User: The target is a PadR family transcriptional regulator from Lachnospiraceae.

Target sequence: MELKDKFRKGLMDMLVLKVLSRKDSYAYQIAQTLENVSQNAVTFAVPSMYPLLNRLQRQGFVSSYFLDDPKHRERVYYHIEPAGREQLDLLTEAYSKVKNGVEAILNYSISDMDE

Starting nanobody, numbered sequentially along the chain: QVQLQESGGGLVAAGGSLRLSCAASGNTSRIAAMGWYRQAPGKERELVASITIYDDINYADSVKGRFTISRDNAKNTVYLAMASLKPEDTAVYYCAARYLMTGGDIYGSAERNRYWGQGTQVTVSS

Predicted structure:
């Protein structure tokens, strides 16, 4: 497991819900958006996305529907539900607190030396 | 379930215009997307245009630039404005809707998750 994989593990629910909060998307679009916006810091194999999406749907955070596209036969799009938007807010708040705390600790030795 | 009612079909000369309407009624709160399909005699039904609740729109290449899909969310109505009509646009046009799948919903195929209207005839004379 690469070092960046260790850091992003446990964040994927938040990141996937964030992508879906912008617009309904299918699994490949979600993976591609994560990679593009993060400049490849966040990568996720599309087959591994399906267990995560299925769990989010069972939990009531997302729903799905088939959408026809003239260039492709059928794709399953995911839609964030009101409960998913609430979960995203909770996850984002928790992440922000931990991120700020980690940054304060990492910067401590420089700024808090009194001598 | 949802009921879909199309209107606005008819006979029109080549180069002319028509505007199709599709009103949805019944259980409309779970509609995620609507679209228009058409079926010419002896051919399979094909997608013409689709629109999602976020206004994401797709068109078949054969109608791009000539047809415009739009929706009125307050009235649960989808429109297809057809301009520069050609004889090959002659078909029965069907409105279709897609429902959201939630929790433990199970569908055997994509066609079981698609609800159809009765269709409206569009005939374009040469």
């Amino acid at each position: 497991m690469e070092l960046k994989d260790k850091f992003r593990k446990g964040l994927m629910d938040m990141l996937v819900l964030k992508v879906l909060s912008r617009k309904d998307s299918y699994a490949y679009q979600i993976a591609q958006t994560l990679e593009n916006v993060s400049q490849n810091a966040v990568t996720f194999a599309v087959p591994s996305m399906y267990p995560l999406l299925n769990r989010l749907q069972r939990q009531g955070f997302v729903s799905s529907y088939f959408l026809d596209d003239p260039k492709h036969r059928e794709r399953v799009y995911y839609h964030i539900e009101p409960a998913g938007r609430e979960q995203l807010d909770l996850l984002t708040e928790a992440y922000s607190k931990v991120k700020n705390g980690v940054e304060a600790i990492l910067n401590y030795s420089i700024s808090d030396m009194d001598e | 379930q949802v009921q879909l009612q199309e209107s606005g079909g008819g006979l029109v000369a080549a180069g002319g215009s028509l505007r199709l309407s599709c009103a949805a009624s019944g259980n409309t709160s779970r509609i995620a997307a609507m679209g228009w399909y058409r079926q010419a005699p002896g051919k399979e039904r094909e997608l013409v245009a689709s629109i999602t609740i976020y206004d994401d729109i797709n068109y078949a290449d054969s109608v791009k630039g000539r047809f415009t899909i739009s929706r009125d969310n307050a009235k649960n109505t989808v429109y297809l404005a057809m301009a520069s009509l050609k004889p090959e646009d002659t078909a029965v046009y069907y409105c279709a809707a897609r429902y959201l799948m939630t929790g433990g919903d199970i569908y055997g195929s994509a066609e079981r998750n698609r609800y159809w209207g009765q269709g409206t005839q569009v005939t374009v004379s040469s």

All structures and changes in binding here are computed predictions, not measurements.

The first step makes N58H, Y59W, Y99R and G103S in the binder. N58 grazes the target's L67 to P70, Y59 grazes P70, Y99 brushes S64 and Y65, and G103 hydrogen-bonds to Q57 through backbone. With these substitutions, would predicted binding get stronger?

Advisor: No, it would stay about the same, so the starting design remains the incumbent, the best so far. H58 settles against target L67 and D69, while W59 and R99 stay peripheral. S103 trades the Q57 bond for contact with the target's R58. Small gains and losses may cancel.

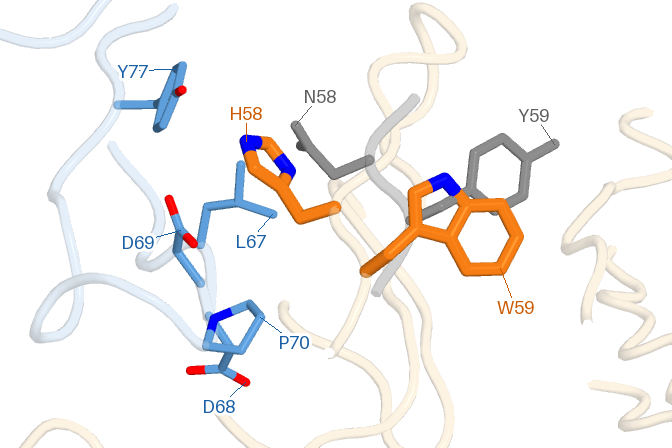
N58H and Y59W near target L67 to P70 and Y77, with old side chains gray, new ones orange and target residues blue. These views use one predicted model apiece and draw its polar contacts as dashes; the description keeps to bonds found in a majority of the models.

User: Next come D56N and R114F. Binder D56 skims target K23, and R114, in CDR3, forms salt bridges with D68 and E74. Is this variant predicted to hold on more tightly?

Advisor: Seemingly not; its grip loosens, and the incumbent stays. N56 has no lasting contact, and F114 only grazes target D68. A neutral ring cannot pair with those carboxylates, which probably explains the loss, though D56N may contribute.

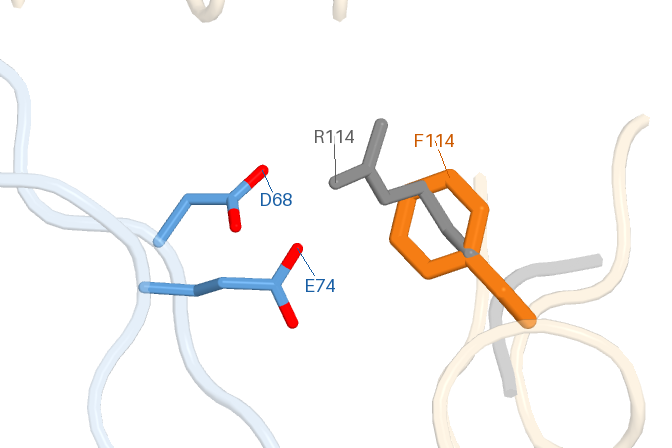
R114F beside target D68 and E74.

User: Binder L100 lies against target S63, Y65 and H79, and R114 pairs with D68 and E74. Give me a call on L100Q with R114G: keep, cut, or indifferent?

Advisor: Cut; predicted binding worsens. The variant has no reliable placement on the target, so its contacts are unknown. Making a hydrophobic contact polar and removing a charged side chain could each be costly.

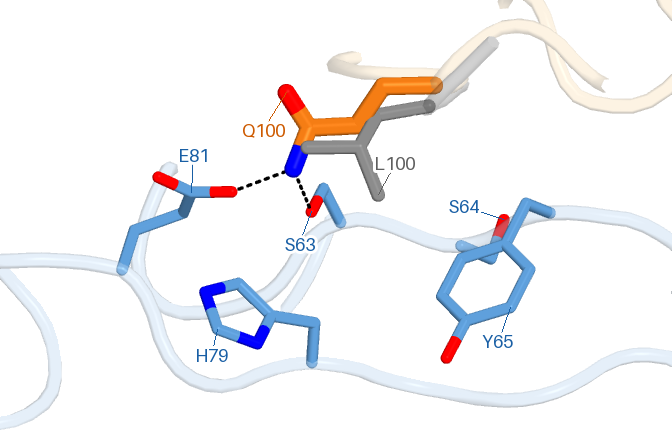
L100Q near target S63, S64, Y65, H79 and E81.

User: Binder R98 rests on target F66 and forms salt bridges with D68 and E74. How does R98L fare against the incumbent?

Advisor: It is predicted to fare worse and is dropped. L98 touches target L67 instead, and contacts around CDR2 shift. The likely cost is giving up the charge pairing and the F66 contact together.

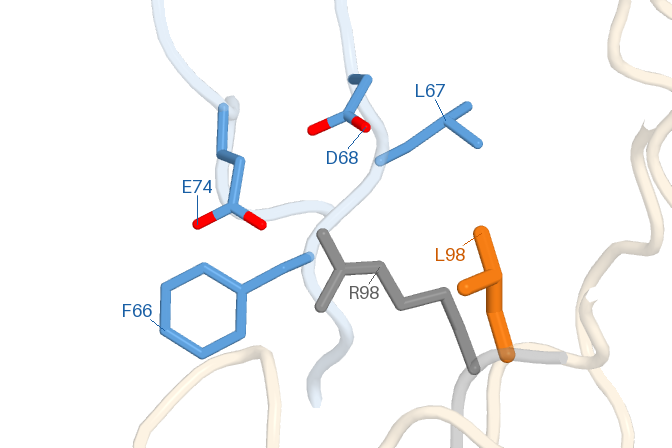
R98L among target F66, L67, D68 and E74.

User: Binder N58, in CDR2, only skims target L67 to P70. If the binder carried N58R, would its predicted binding get stronger?

Advisor: Yes, it would, and this becomes the incumbent. R58 lies along target L67 and forms a salt bridge with D69, although binder R98 loses its bridge to E74. Histidine reached the same residues in the first step without a net gain, which suggests that arginine's full positive charge is what suits this acidic loop.

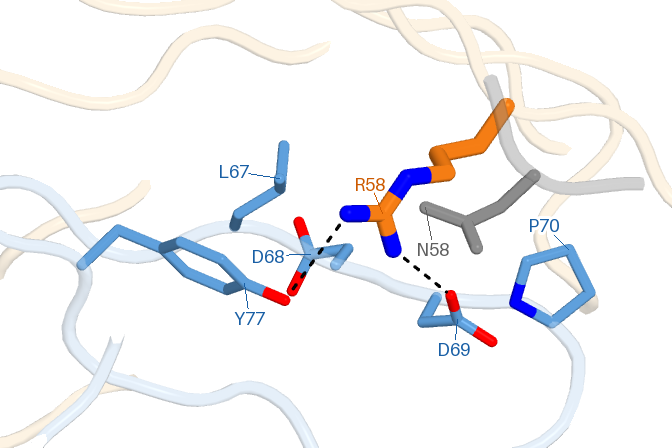
N58R beside target L67 to P70 and Y77.

User: In the incumbent, Y54 contacts target Y65 and H79, and L100 contacts S63 and Y65. Does a variant with Y54M and L100M hold on more tightly in the model?

Advisor: Seemingly not; its grip stays similar, and neither substitution is kept. M54 retains only target H79, while M100 spreads across S63, S64, Y65 and H79. One flexible hydrophobic side chain may make up for what the other gives away.

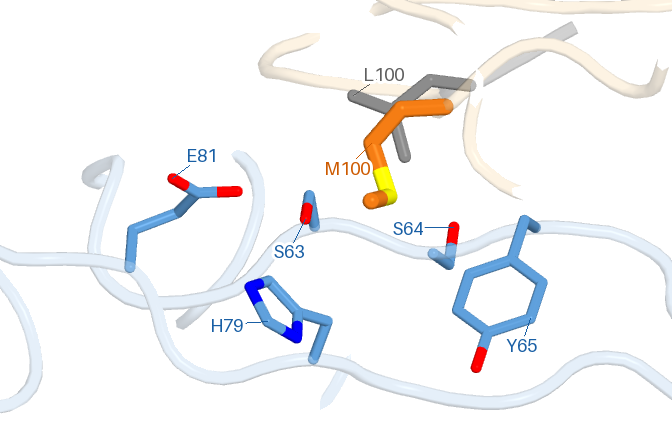
L100M near target S63, S64, Y65, H79 and E81.

User: Binder Y54 touches target Y65 and H79. M101 bonds backbone to backbone with S64 and covers S64 to F66, G103 makes a backbone bond with Q57, and N113 touches F66. What is the call on Y54N, M101L, G103H and N113V?

Advisor: Cut; predicted binding is far worse. No dependable pose emerges. Disturbing several CDR3 contacts at once may unseat the loop, but no single substitution can be blamed.

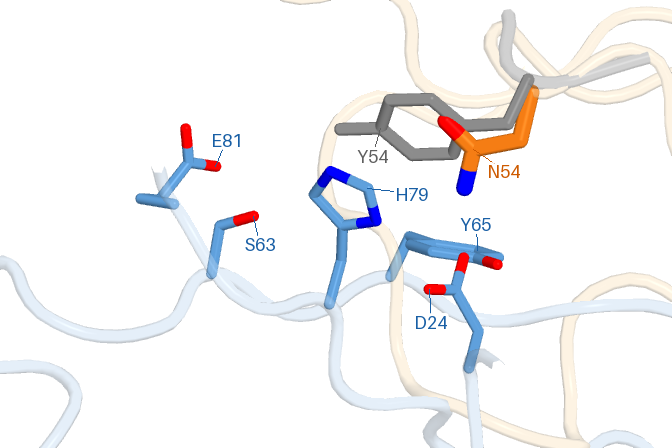
Y54N, overlaid on the incumbent's pose, near target D24, S63, Y65, H79 and E81.

User: Binder Y54 still sits against target Y65 and H79, while Y99 has no steady contact. How does Y54D with Y99F compare with the incumbent?

Advisor: It is predicted to fare better, and both substitutions carry forward. D54 nestles against target K23 and D24 and hydrogen-bonds to the D24 backbone, while F99 just brushes S64 and Y65. Elsewhere, binder I53 picks up H79, R30 pairs with E81, and R98 regains E74, though D105 loses a bond to Q57 and A110 leaves E74.

Placing an aspartate near the like-charged D24 is not an obvious gain. The backbone bond and the neighbouring adjustments may outweigh the repulsion, and Y99F could share the credit.

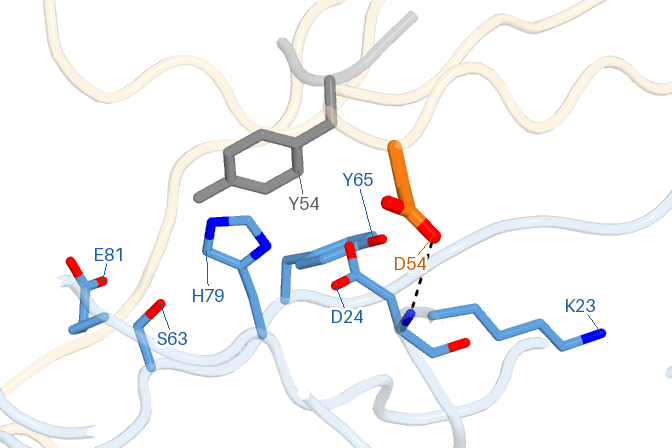
Y54D near target K23, D24, S63, Y65, H79 and E81.

User: Binder R30, in CDR1, pairs with target E81, and R98 contacts F66 while pairing with D68 and E74. With R30Y and R98S, would predicted binding get stronger?

Advisor: No, it would weaken sharply, so the incumbent stands. The complex cannot be modelled with confidence. Removing positive charge opposite separate acidic sites is a plausible cause, and serine offers little surface for F66.

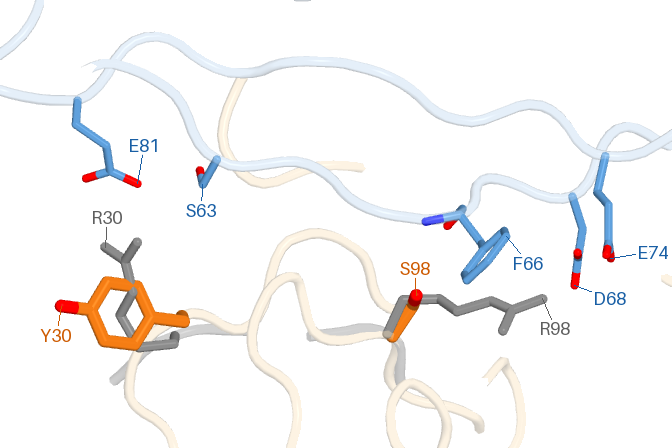
R98S and R30Y, overlaid on the incumbent's pose, with target S63, F66, D68, E74 and E81.

User: Now take A33M, T52I, G108R and N113V. Binder A33 grazes target L67, T52 contacts Y65 and L67, G108 grazes F66, and N113 rests against it. Is the predicted grip tighter?

Advisor: Seemingly not; it loosens, and the set is discarded. M33 reaches target L67 and I52 keeps the threonine's partners, but neither R108 nor V113 makes steady contact. Losing coverage of F66 may outweigh the added packing at L67.

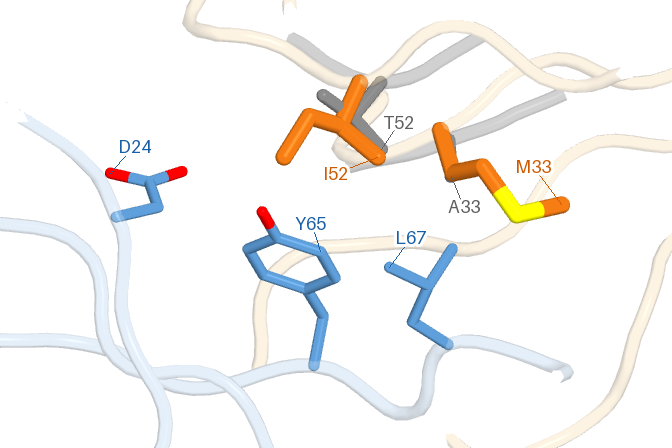
T52I and A33M near target D24, Y65 and L67.

User: Binder A32 sits against target Y65, and D105 has no stable partner. Keep, cut, or indifferent on A32D with D105V?

Advisor: Cut; computed binding is much worse, with no trustworthy pose. Pressing a carboxylate against the Y65 ring, where a methyl group fitted, is probably unfavorable. D105V might also alter the shape of CDR3.

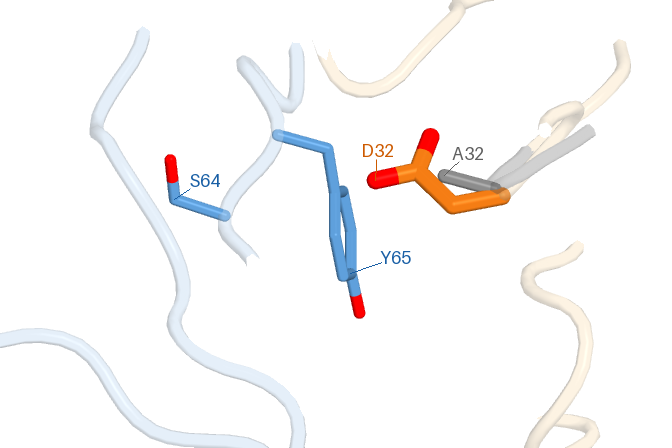
A32D, overlaid on the incumbent's pose, beside target S64 and Y65.

User: Binder A33 grazes target L67, R98 contacts F66 and pairs with D68 and E74, N113 touches F66, and R114 now pairs with D68. How does the combination of A33V, R98V, N113Y and R114K fare?

Advisor: It is predicted to fare better and becomes the incumbent. V33 fits against target Y65 and L67, V98 and Y113 both contact F66, and K114 forms a salt bridge with E74. Binder L100 loses H79, and M101 loses a bond to Q57.

Position 98 can therefore do without arginine in this setting. Unlike the earlier leucine, valine keeps the F66 contact, and fuller hydrophobic packing around it may repay the lost charge pairing. The individual contributions cannot be separated.

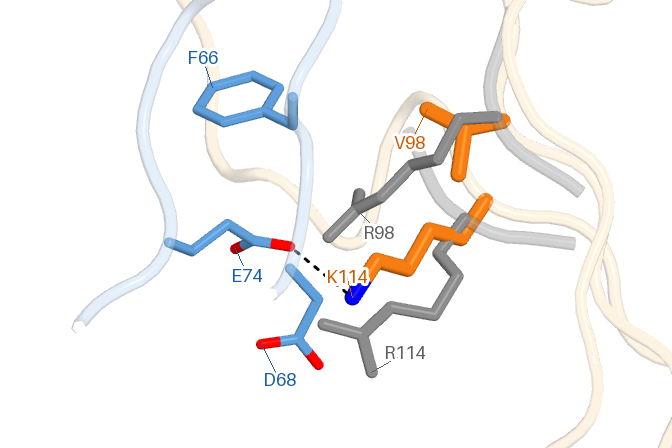
R98V and R114K near target F66, D68 and E74.

User: Binder V33 now touches target Y65 and L67. If the binder carried V33K, would its predicted binding get stronger?

Advisor: No, it would weaken instead, so valine stays. K33 keeps target L67 and gains a salt bridge with D68, but it leaves Y65, and binder V98 loses F66. Compact packing appears to be worth more here than an extra charge pair.

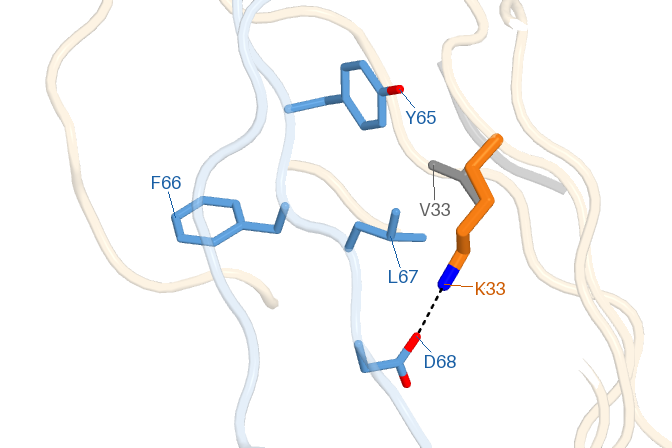
V33K among target Y65, F66, L67 and D68.

User: Consider R30T, V33F, F99I and M101L. Binder R30 pairs with target E81, V33 contacts Y65 and L67, F99 brushes S64 and Y65, and M101 covers S64 to F66 with a backbone bond to S64. Does this variant hold on more tightly in the model?

Advisor: Seemingly not; its grip loosens, and the incumbent is unchanged. T30 loses target E81, F33 shifts to L67 and D68, and I99 stays marginal. L101 keeps the S64 bond and adds one to Q57, but leaves Y65. Binder T52 and R58 also lose L67. The missing salt bridge and thinner packing on Y65 and L67 are likely contributors.

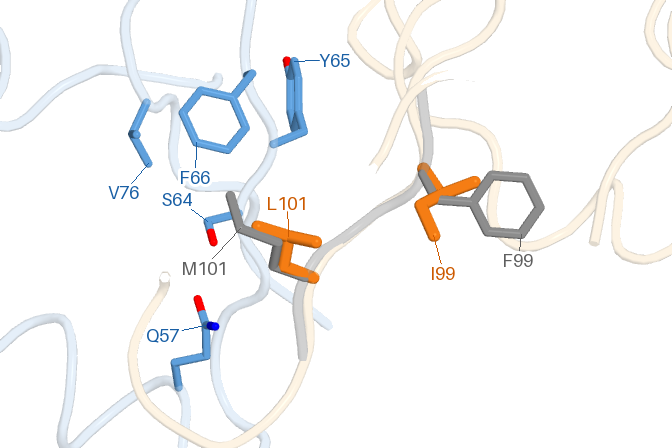
M101L and F99I near target Q57, S64, Y65, F66 and V76.

User: Binder I53 contacts target Y65 and H79, D54 bonds to the D24 backbone, F99 brushes S64 and Y65, and Y107 lies against V76 while hydrogen-bonding to Y78. What is the call on I53W, D54Q, F99Y and Y107N?

Advisor: Cut; predicted binding worsens. Q54 removes the charge repulsion and keeps the backbone bond, both it and W53 hydrogen-bond to target D24, and Y99 remains peripheral. However, N107 loses its hold on the target, and both W53 and binder T52 are off Y65. The new polar contacts apparently do not repay the lost packing.

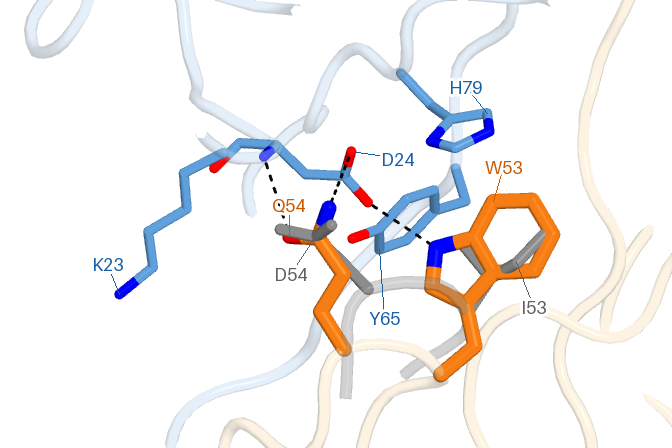
D54Q and I53W near target K23, D24, Y65 and H79.

User: Which design is best overall, and what does this target want from a binder?

Advisor: The best carries A33V, Y54D, N58R, R98V, Y99F, N113Y and R114K. It is predicted to bind far better than the start, with a confidently modelled interface.

Final sequence: QVQLQESGGGLVAAGGSLRLSCAASGNTSRIAVMGWYRQAPGKERELVASITIDDDIRYADSVKGRFTISRDNAKNTVYLAMASLKPEDTAVYYCAAVFLMTGGDIYGSAERYKYWGQGTQVTVSS

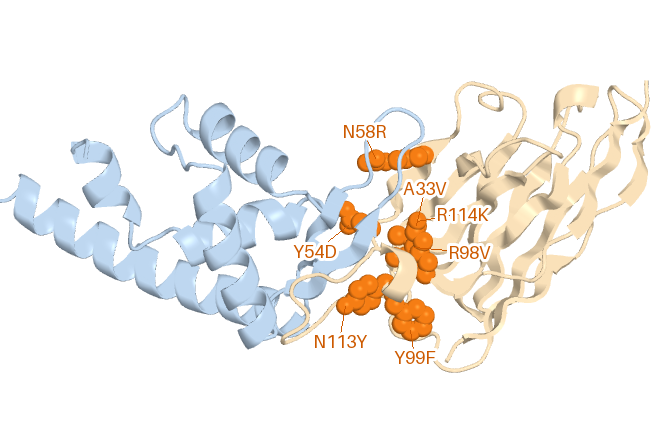
The whole final complex, with the target pale blue, the binder pale orange and the side chains that differ from the start as orange spheres.

The predictions favor close, mostly hydrophobic coverage of the target's strand from S63 to L67. Binder A32, V33, T52, I53 and L100 gather around Y65, while V98, A110 and Y113 meet F66. M101 spans both rings and bonds to the S64 backbone, and aromatic Y107 reaches V76 and Y78.

Around that core, they favor positive side chains facing acidic target residues: R30 for E81, K114 for E74, and R58 for D69, the only gain traced to a single substitution. Binder D54 is accommodated at the D24 backbone despite the like charge.

They disfavor lysine at binder position 33 and a replacement at 98 that abandons F66. Judging from combined substitutions only, they also discourage a charge at 32, neutral residues at 30 or 114, and trading packing on Y65 for extra hydrogen bonds.